# Side-chain changes in a nanobody designed against Cmr5

The target was the bacterial CRISPR type III-B/RAMP module-associated protein Cmr5.

Target sequence: MRGANIHLKNSLDKISEKTNPDYRNSIKESISAVECVAKKISDNKNDSLGGALDKIKGKTKIHPALERGFKQIYGYTSDSDGIRHALEAETNCDFEDAKFMLVSCSAFINYLVSKANKANIILDK

Starting nanobody, numbered sequentially along the chain: QVQLQESGGGLVQAGGSLRLSCAASGNSFFPNLMGWYRQAPGKEREFVAAILRTGISAYADSVKGRFTISRDNAKNTVYLQMNSLKPEDTAVYYCASLLGDYWGQGTQVTVSS

All structures and binding effects described here were predicted by computation rather than measured.

## 1. p.Leu99Phe + p.Asp101Gly

In the binder's CDR3, Leu99 rested against target Ile15 and Phe95, and Asp101 formed a salt bridge with target Lys99. The double variant's predicted grip was far looser than the starting design's. No reliable pose emerged. Glycine cannot keep the salt bridge, a plausible cost, but the two changes were not separated.

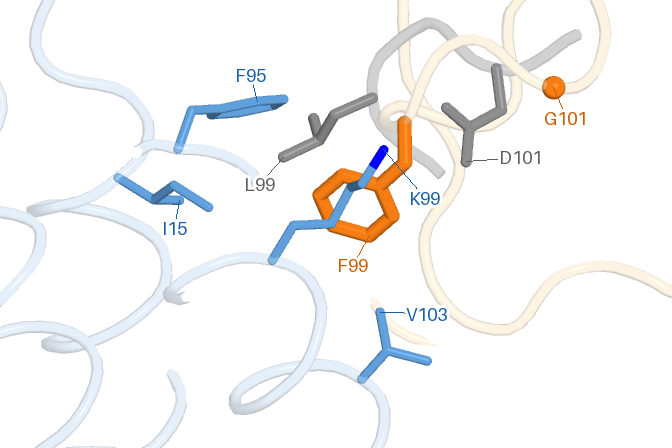
p.Leu99Phe + p.Asp101Gly overlaid on the earlier pose, with old side chains gray, new ones orange and target Ile15, Phe95, Lys99 and Val103 blue. Only one of the repeated predictions is pictured each time, with dashes for its possible hydrogen bonds; the text counts only contacts that most of the models share.

## 2. p.Leu52Ile + p.Ala58Leu

In CDR2, Leu52 grazed target Leu8, Leu12, Leu102 and Ser106, while Ala58 lay against target Leu12 and Asp13. With both changes in place, predicted binding was much weaker than for the running best. The complex was poorly defined. Leucine may have crowded position 58, although the altered branching at 52 could also have contributed.

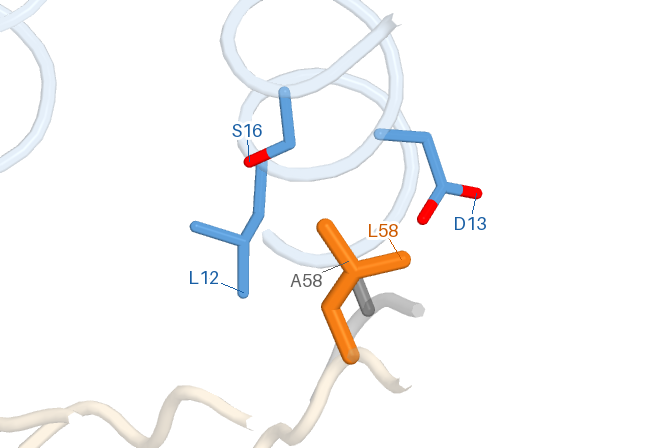
p.Ala58Leu beside target Leu12, Asp13 and Ser16.

## 3. p.Pro31Ile + p.Leu52Arg

Pro31 in CDR1 had no persistent target contact, and Leu52 skimmed the target's leucine-rich patch. The pair appeared to leave predicted affinity far lower. The binder could not be placed with confidence. Arginine may have brought charge into a nonpolar site, or losing proline may have loosened CDR1.

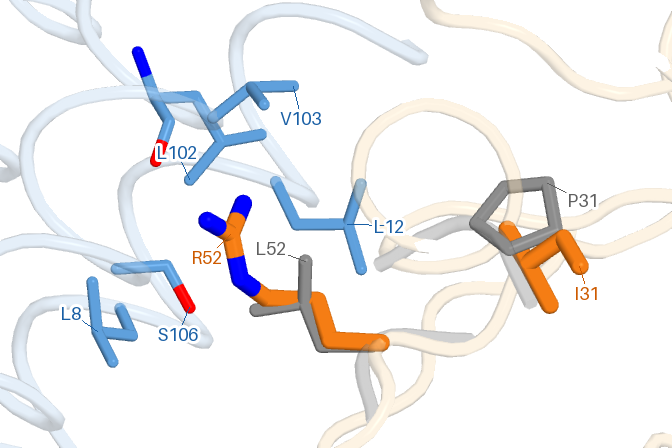
p.Pro31Ile + p.Leu52Arg overlaid on the earlier pose, near target Leu8, Leu12, Leu102 and Ser106.

## 4. p.Leu33Phe

Leu33 in CDR1 sat against target Val103. The phenylalanine variant's modelled grip was much looser than before. It had no dependable pose, suggesting that a rigid aromatic ring fitted this site less well than leucine.

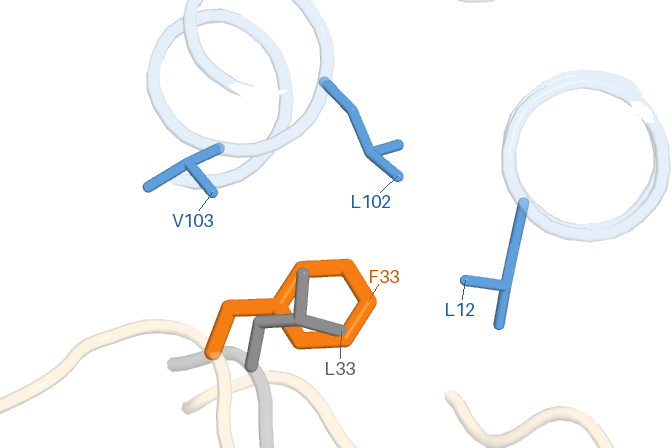
p.Leu33Phe near target Leu12, Leu102 and Val103.

## 5. p.Asn32Gln + p.Leu98Asn

Asn32 in CDR1 hydrogen-bonded to target Ser106. Leu98 in CDR3 touched target Val103 and made a backbone hydrogen bond to target Lys99. With both replaced, predicted binding was stronger, and this variant became the running best.

Gln32 lay against target Ala107 and hydrogen-bonded to Asn110, while Asn98 kept only the Val103 contact. Binder Leu99 gained packing on target Lys99, and binder Ala58 lost target Asp13. Glutamine's longer reach may have helped, but neither change was tested alone.

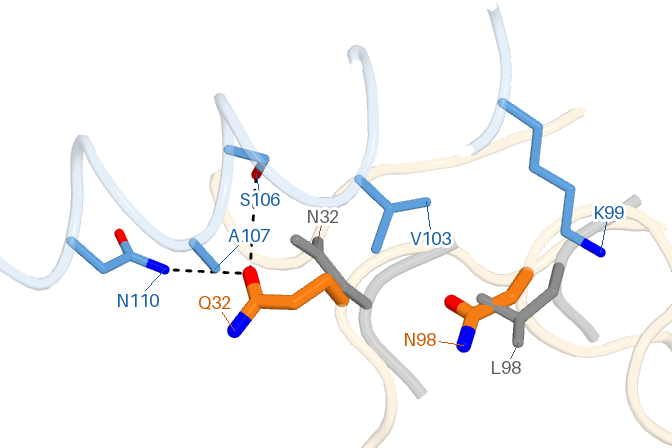
p.Asn32Gln + p.Leu98Asn with target Lys99, Val103, Ser106, Ala107 and Asn110.

## 6. p.Ile56Lys + p.Leu99Tyr

In the running best, CDR2 Ile56 touched target Asn5, and binder Leu99 touched target Lys99. These changes seemed to reduce computed affinity sharply. No convincing pose remained. Repulsion between Lys56 and target Lys9, or a tyrosine hydroxyl in nonpolar surroundings, could have been responsible.

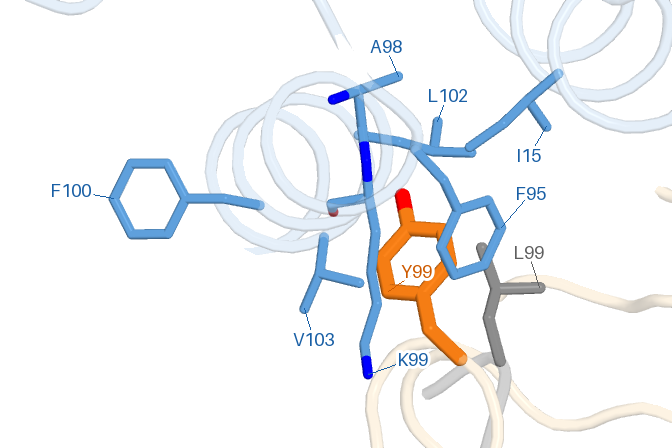
p.Leu99Tyr overlaid on the earlier pose, near target Ile15, Phe95, Lys99 and Leu102.

## 7. p.Leu33Gln

Binder Leu33 now only brushed target Leu102. The glutamine variant's predicted grip was far looser than that of the running best. Its placement was uncertain. With both an amide and a ring disfavored, the site probably needed aliphatic character, however light the contact looked.

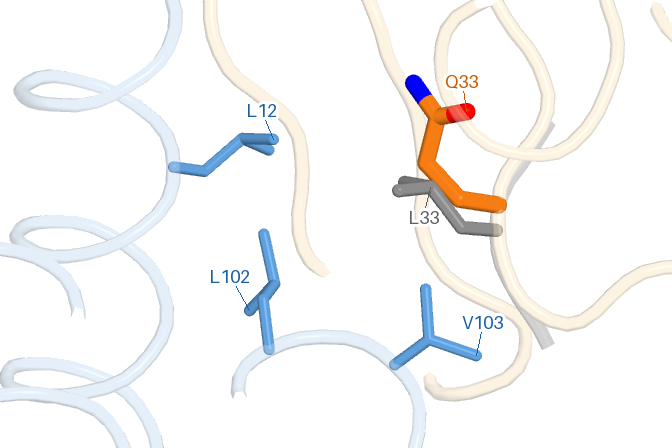
p.Leu33Gln near target Leu12, Leu102 and Val103.

## 8. p.Ile56Tyr

Binder Ile56 rested on target Asn5. With tyrosine in its place, modelled binding was much weaker than for the running best. No trustworthy pose was found, possibly because the ring was too bulky to lie against the target helix.

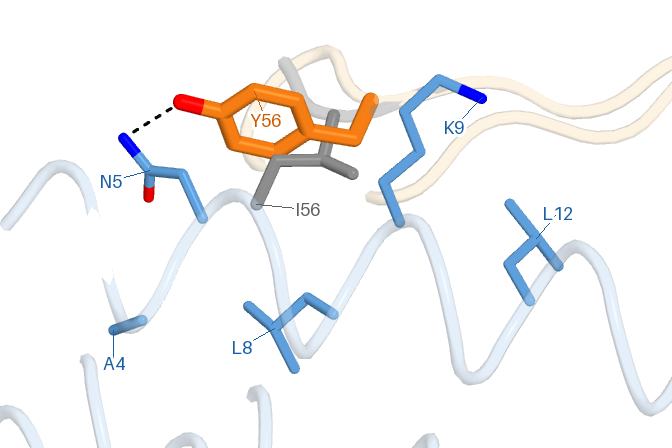
p.Ile56Tyr beside target Asn5, Leu8, Lys9 and Leu12.

## 9. p.Ile56Val

The same isoleucine, in contact with target Asn5, was shortened by one carbon. This appeared to leave predicted affinity about where it was, and the change was not carried forward.

Val56 met target Asn5, Leu8 and Lys9. Binder Leu33, Ser57 and Leu99 gained contacts with target Leu12, Lys9 and Ile15, respectively, while binder Gln32, Asn98 and Leu99 lost those with target Asn110, Val103 and Lys99. Valine's similar branched shape probably preserved the fit.

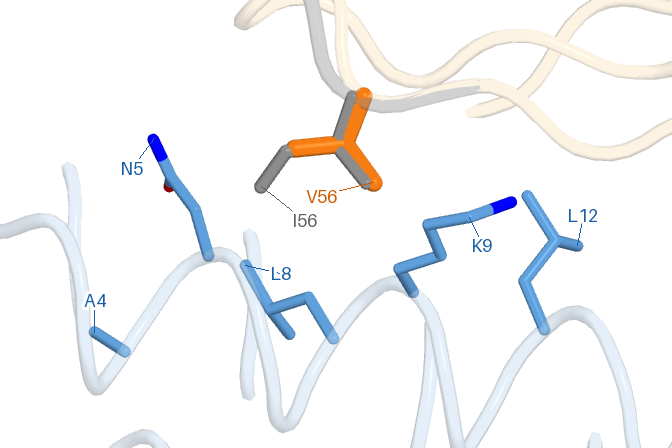
p.Ile56Val beside target Asn5, Leu8, Lys9 and Leu12.

## 10. p.Leu52Met + p.Thr54Val + p.Ser57Tyr + p.Leu99Gln

Binder Leu52 packed against target Leu8 and Ser106, Thr54 grazed target Asn110, Ser57 had no lasting contact, and Leu99 touched target Lys99. The variant's computed grip was much looser than before. It lacked a credible pose. Polar glutamine at 99 may have spoiled nonpolar packing, but any of the changes could have contributed.

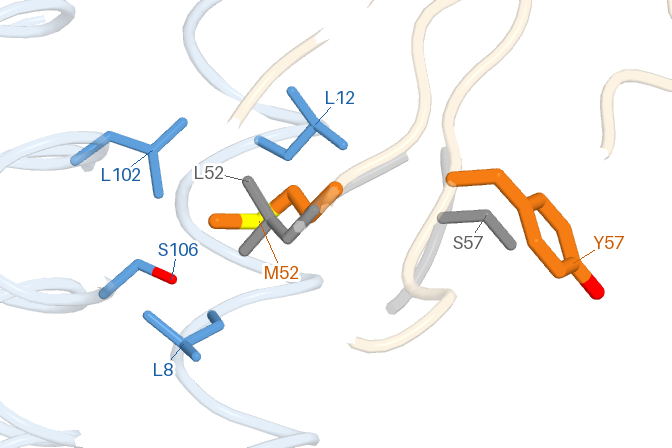
p.Leu52Met and p.Ser57Tyr with target Leu8, Leu12, Leu102 and Ser106.

## 11. p.Thr54Gln

Thr54 in CDR2 only just reached target Asn110. With glutamine in place, predicted binding was stronger, giving a new running best.

Gln54 hydrogen-bonded to the backbone and side chain of target Ser106 and to Asn110. Its longer amide side chain probably spanned a gap that threonine could not. Binder Gln32 traded its bond to target Asn110 for packing on Ser106. Binder Leu33 and Ser57 gained contacts with target Leu12 and Lys9, while Leu52 and Asn98 lost target Leu8 and Val103.

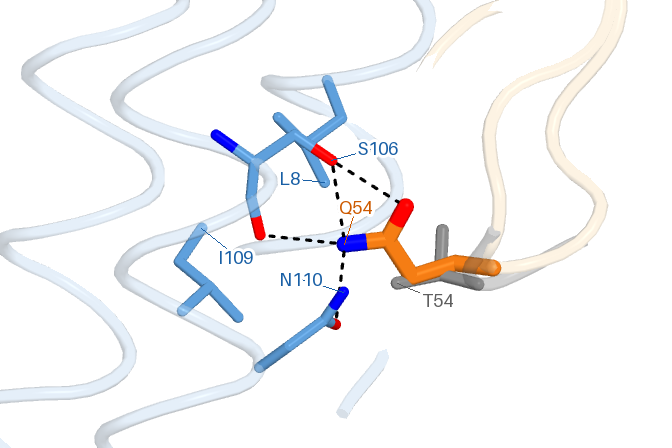
p.Thr54Gln with target Leu8, Ser106, Ile109 and Asn110.

## 12. p.Ile56Phe

Binder Ile56 now lay across target Asn5, Leu8 and Lys9. Phenylalanine seemed to leave predicted affinity far lower. It kept the Asn5 and Leu8 contacts but lost Lys9, while binder Leu52 regained target Leu8. These modest shifts hardly explained so large a drop, but the tyrosine result likewise suggested that rings fitted poorly here.

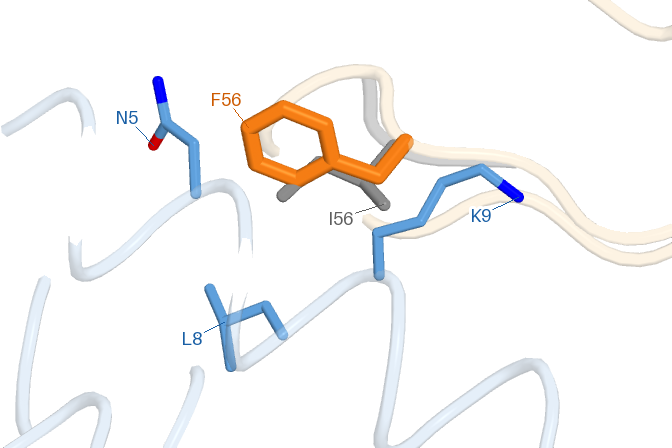
p.Ile56Phe beside target Asn5, Leu8 and Lys9.

## 13. p.Phe30Gly + p.Ala58Ser

Phe30 in CDR1 made no steady contact, and binder Ala58 touched target Leu12. The variant's predicted grip was tighter than before, and both changes were kept.

Ser58 packed against target Leu12 and Asp13 and hydrogen-bonded to Asp13 and Ser16. Binder Leu52 and Asn98 recovered target Leu8 and Val103. A small hydroxyl probably suited this polar edge, although Gly30, which made no contact, may have acted through loop shape.

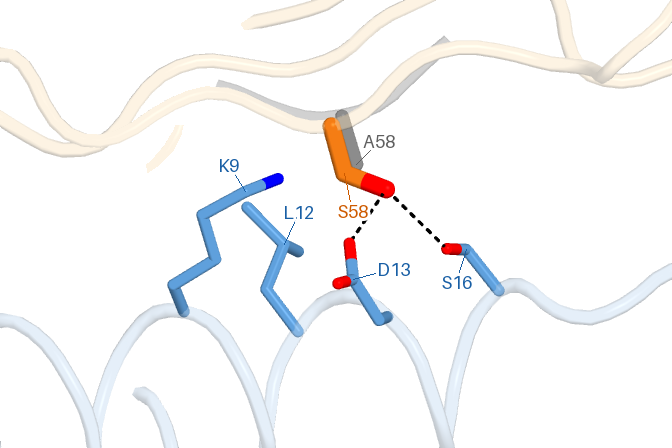
p.Ala58Ser with target Lys9, Leu12, Asp13 and Ser16.

## 14. p.Phe29Ser + p.Arg53Ile + p.Ile56Val + p.Leu99Phe

Binder Phe29 had no stable contact, and Arg53 grazed target Asn110. Binder Ile56 covered target Asn5, Leu8 and Lys9, and Leu99 met target Ile15 and Phe95. With these changes in place, modelled binding was stronger, and the variant became the running best.

Phe99 added target Lys99 to leucine's contacts, Val56 kept isoleucine's, Ile53 brushed target Ser106 and Asn110, and Ser29 stayed clear. Binder Leu52 and Gln54 gained packing on target Leu102 and Leu8, and Asn98 formed a backbone bond to target Lys99. No single change could be credited. Phenylalanine's acceptance at 99 suggested that round 1 reflected the loss of Asp101 or the different surrounding sequence.

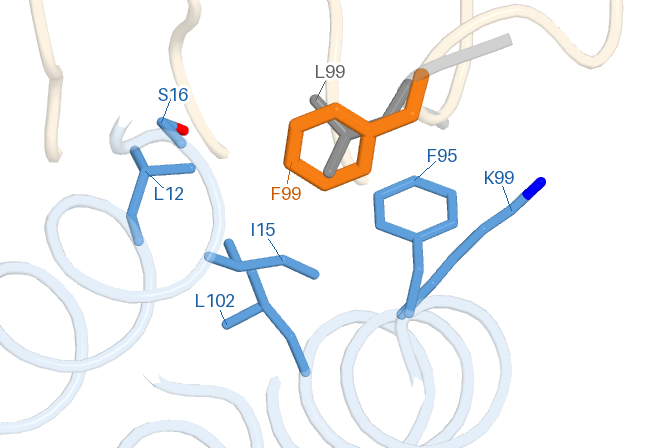
p.Leu99Phe near target Ile15, Phe95, Lys99 and Leu102.

## 15. p.Gln54Ser

Binder Gln54 packed against target Leu8 and hydrogen-bonded to Ser106 and Asn110. Serine appeared to lower predicted affinity greatly. It only skimmed target Asn5 and Leu8, and binder Leu33 lost target Leu12. Like threonine, serine was probably too short to make glutamine's bonds.

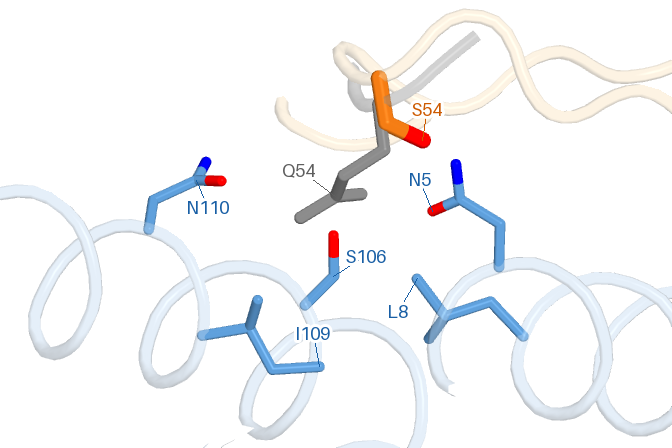
p.Gln54Ser with target Asn5, Leu8, Ser106 and Asn110.

## 16. p.Ser28Thr

Ser28 in CDR1 had no consistent target contact. The threonine variant's predicted grip was about the same as before, and the running best stood. Thr28 also stayed clear of the target, which probably explained the lack of effect.

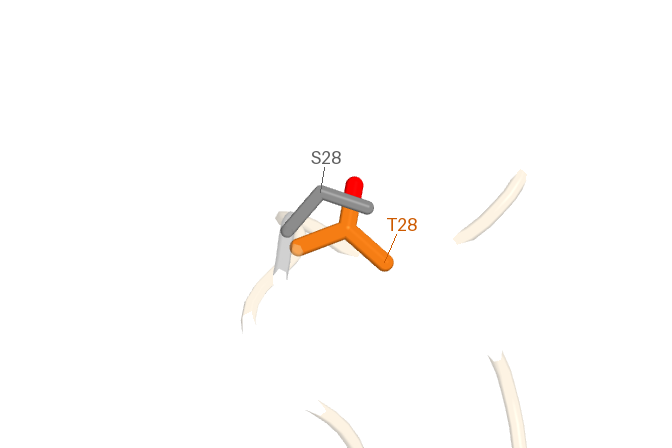
p.Ser28Thr, with no target residue close enough to be drawn.

## Final design and the target's preferences

The best design came from round 14 and also carried the changes from rounds 5, 11 and 13. It had a confidently modelled interface and was predicted to bind far more strongly than the starting nanobody.

Final sequence: QVQLQESGGGLVQAGGSLRLSCAASGNSSGPQLMGWYRQAPGKEREFVAAILIQGVSSYADSVKGRFTISRDNAKNTVYLQMNSLKPEDTAVYYCASNFGDYWGQGTQVTVSS

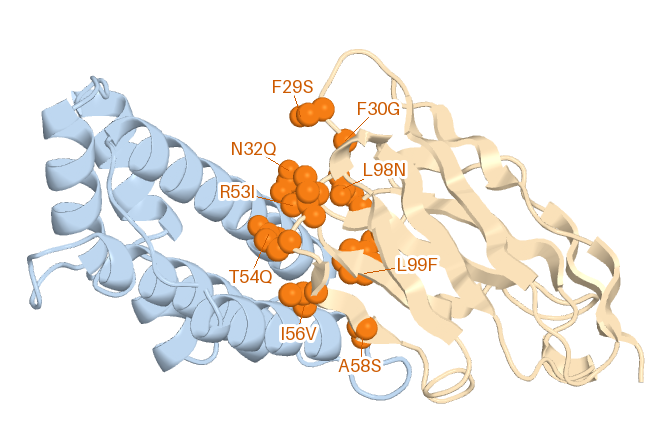
The final complex, with the target pale blue, the binder pale orange and side chains that differ from the start as orange spheres.

The predictions favored nonpolar side chains over the target's hydrophobic helix faces: binder Leu33 on Leu12, Leu52 on Leu8 and Leu102, and Phe99 or leucine on Ile15 and Phe95. Binder position 56 suited valine or isoleucine against target Asn5, Leu8 and Lys9.

Among polar contacts, the clearest preference was a long amide at binder position 54, reaching target Ser106 and Asn110. Binder Gln32 near target Ser106, Ser58 near Asp13 and Asn98 near Lys99 were supported only in combination with other changes. The final design also kept salt bridges from binder Asp101 to target Lys99 and from framework Glu46 to target Lys18.

The predictions disfavored aromatic rings at binder positions 33 and 56, glutamine at 33 and short side chains at 54. On weaker evidence from combined changes, they also argued against replacing Leu52, placing a bulky residue at 58, putting polar groups at 99 and removing Asp101.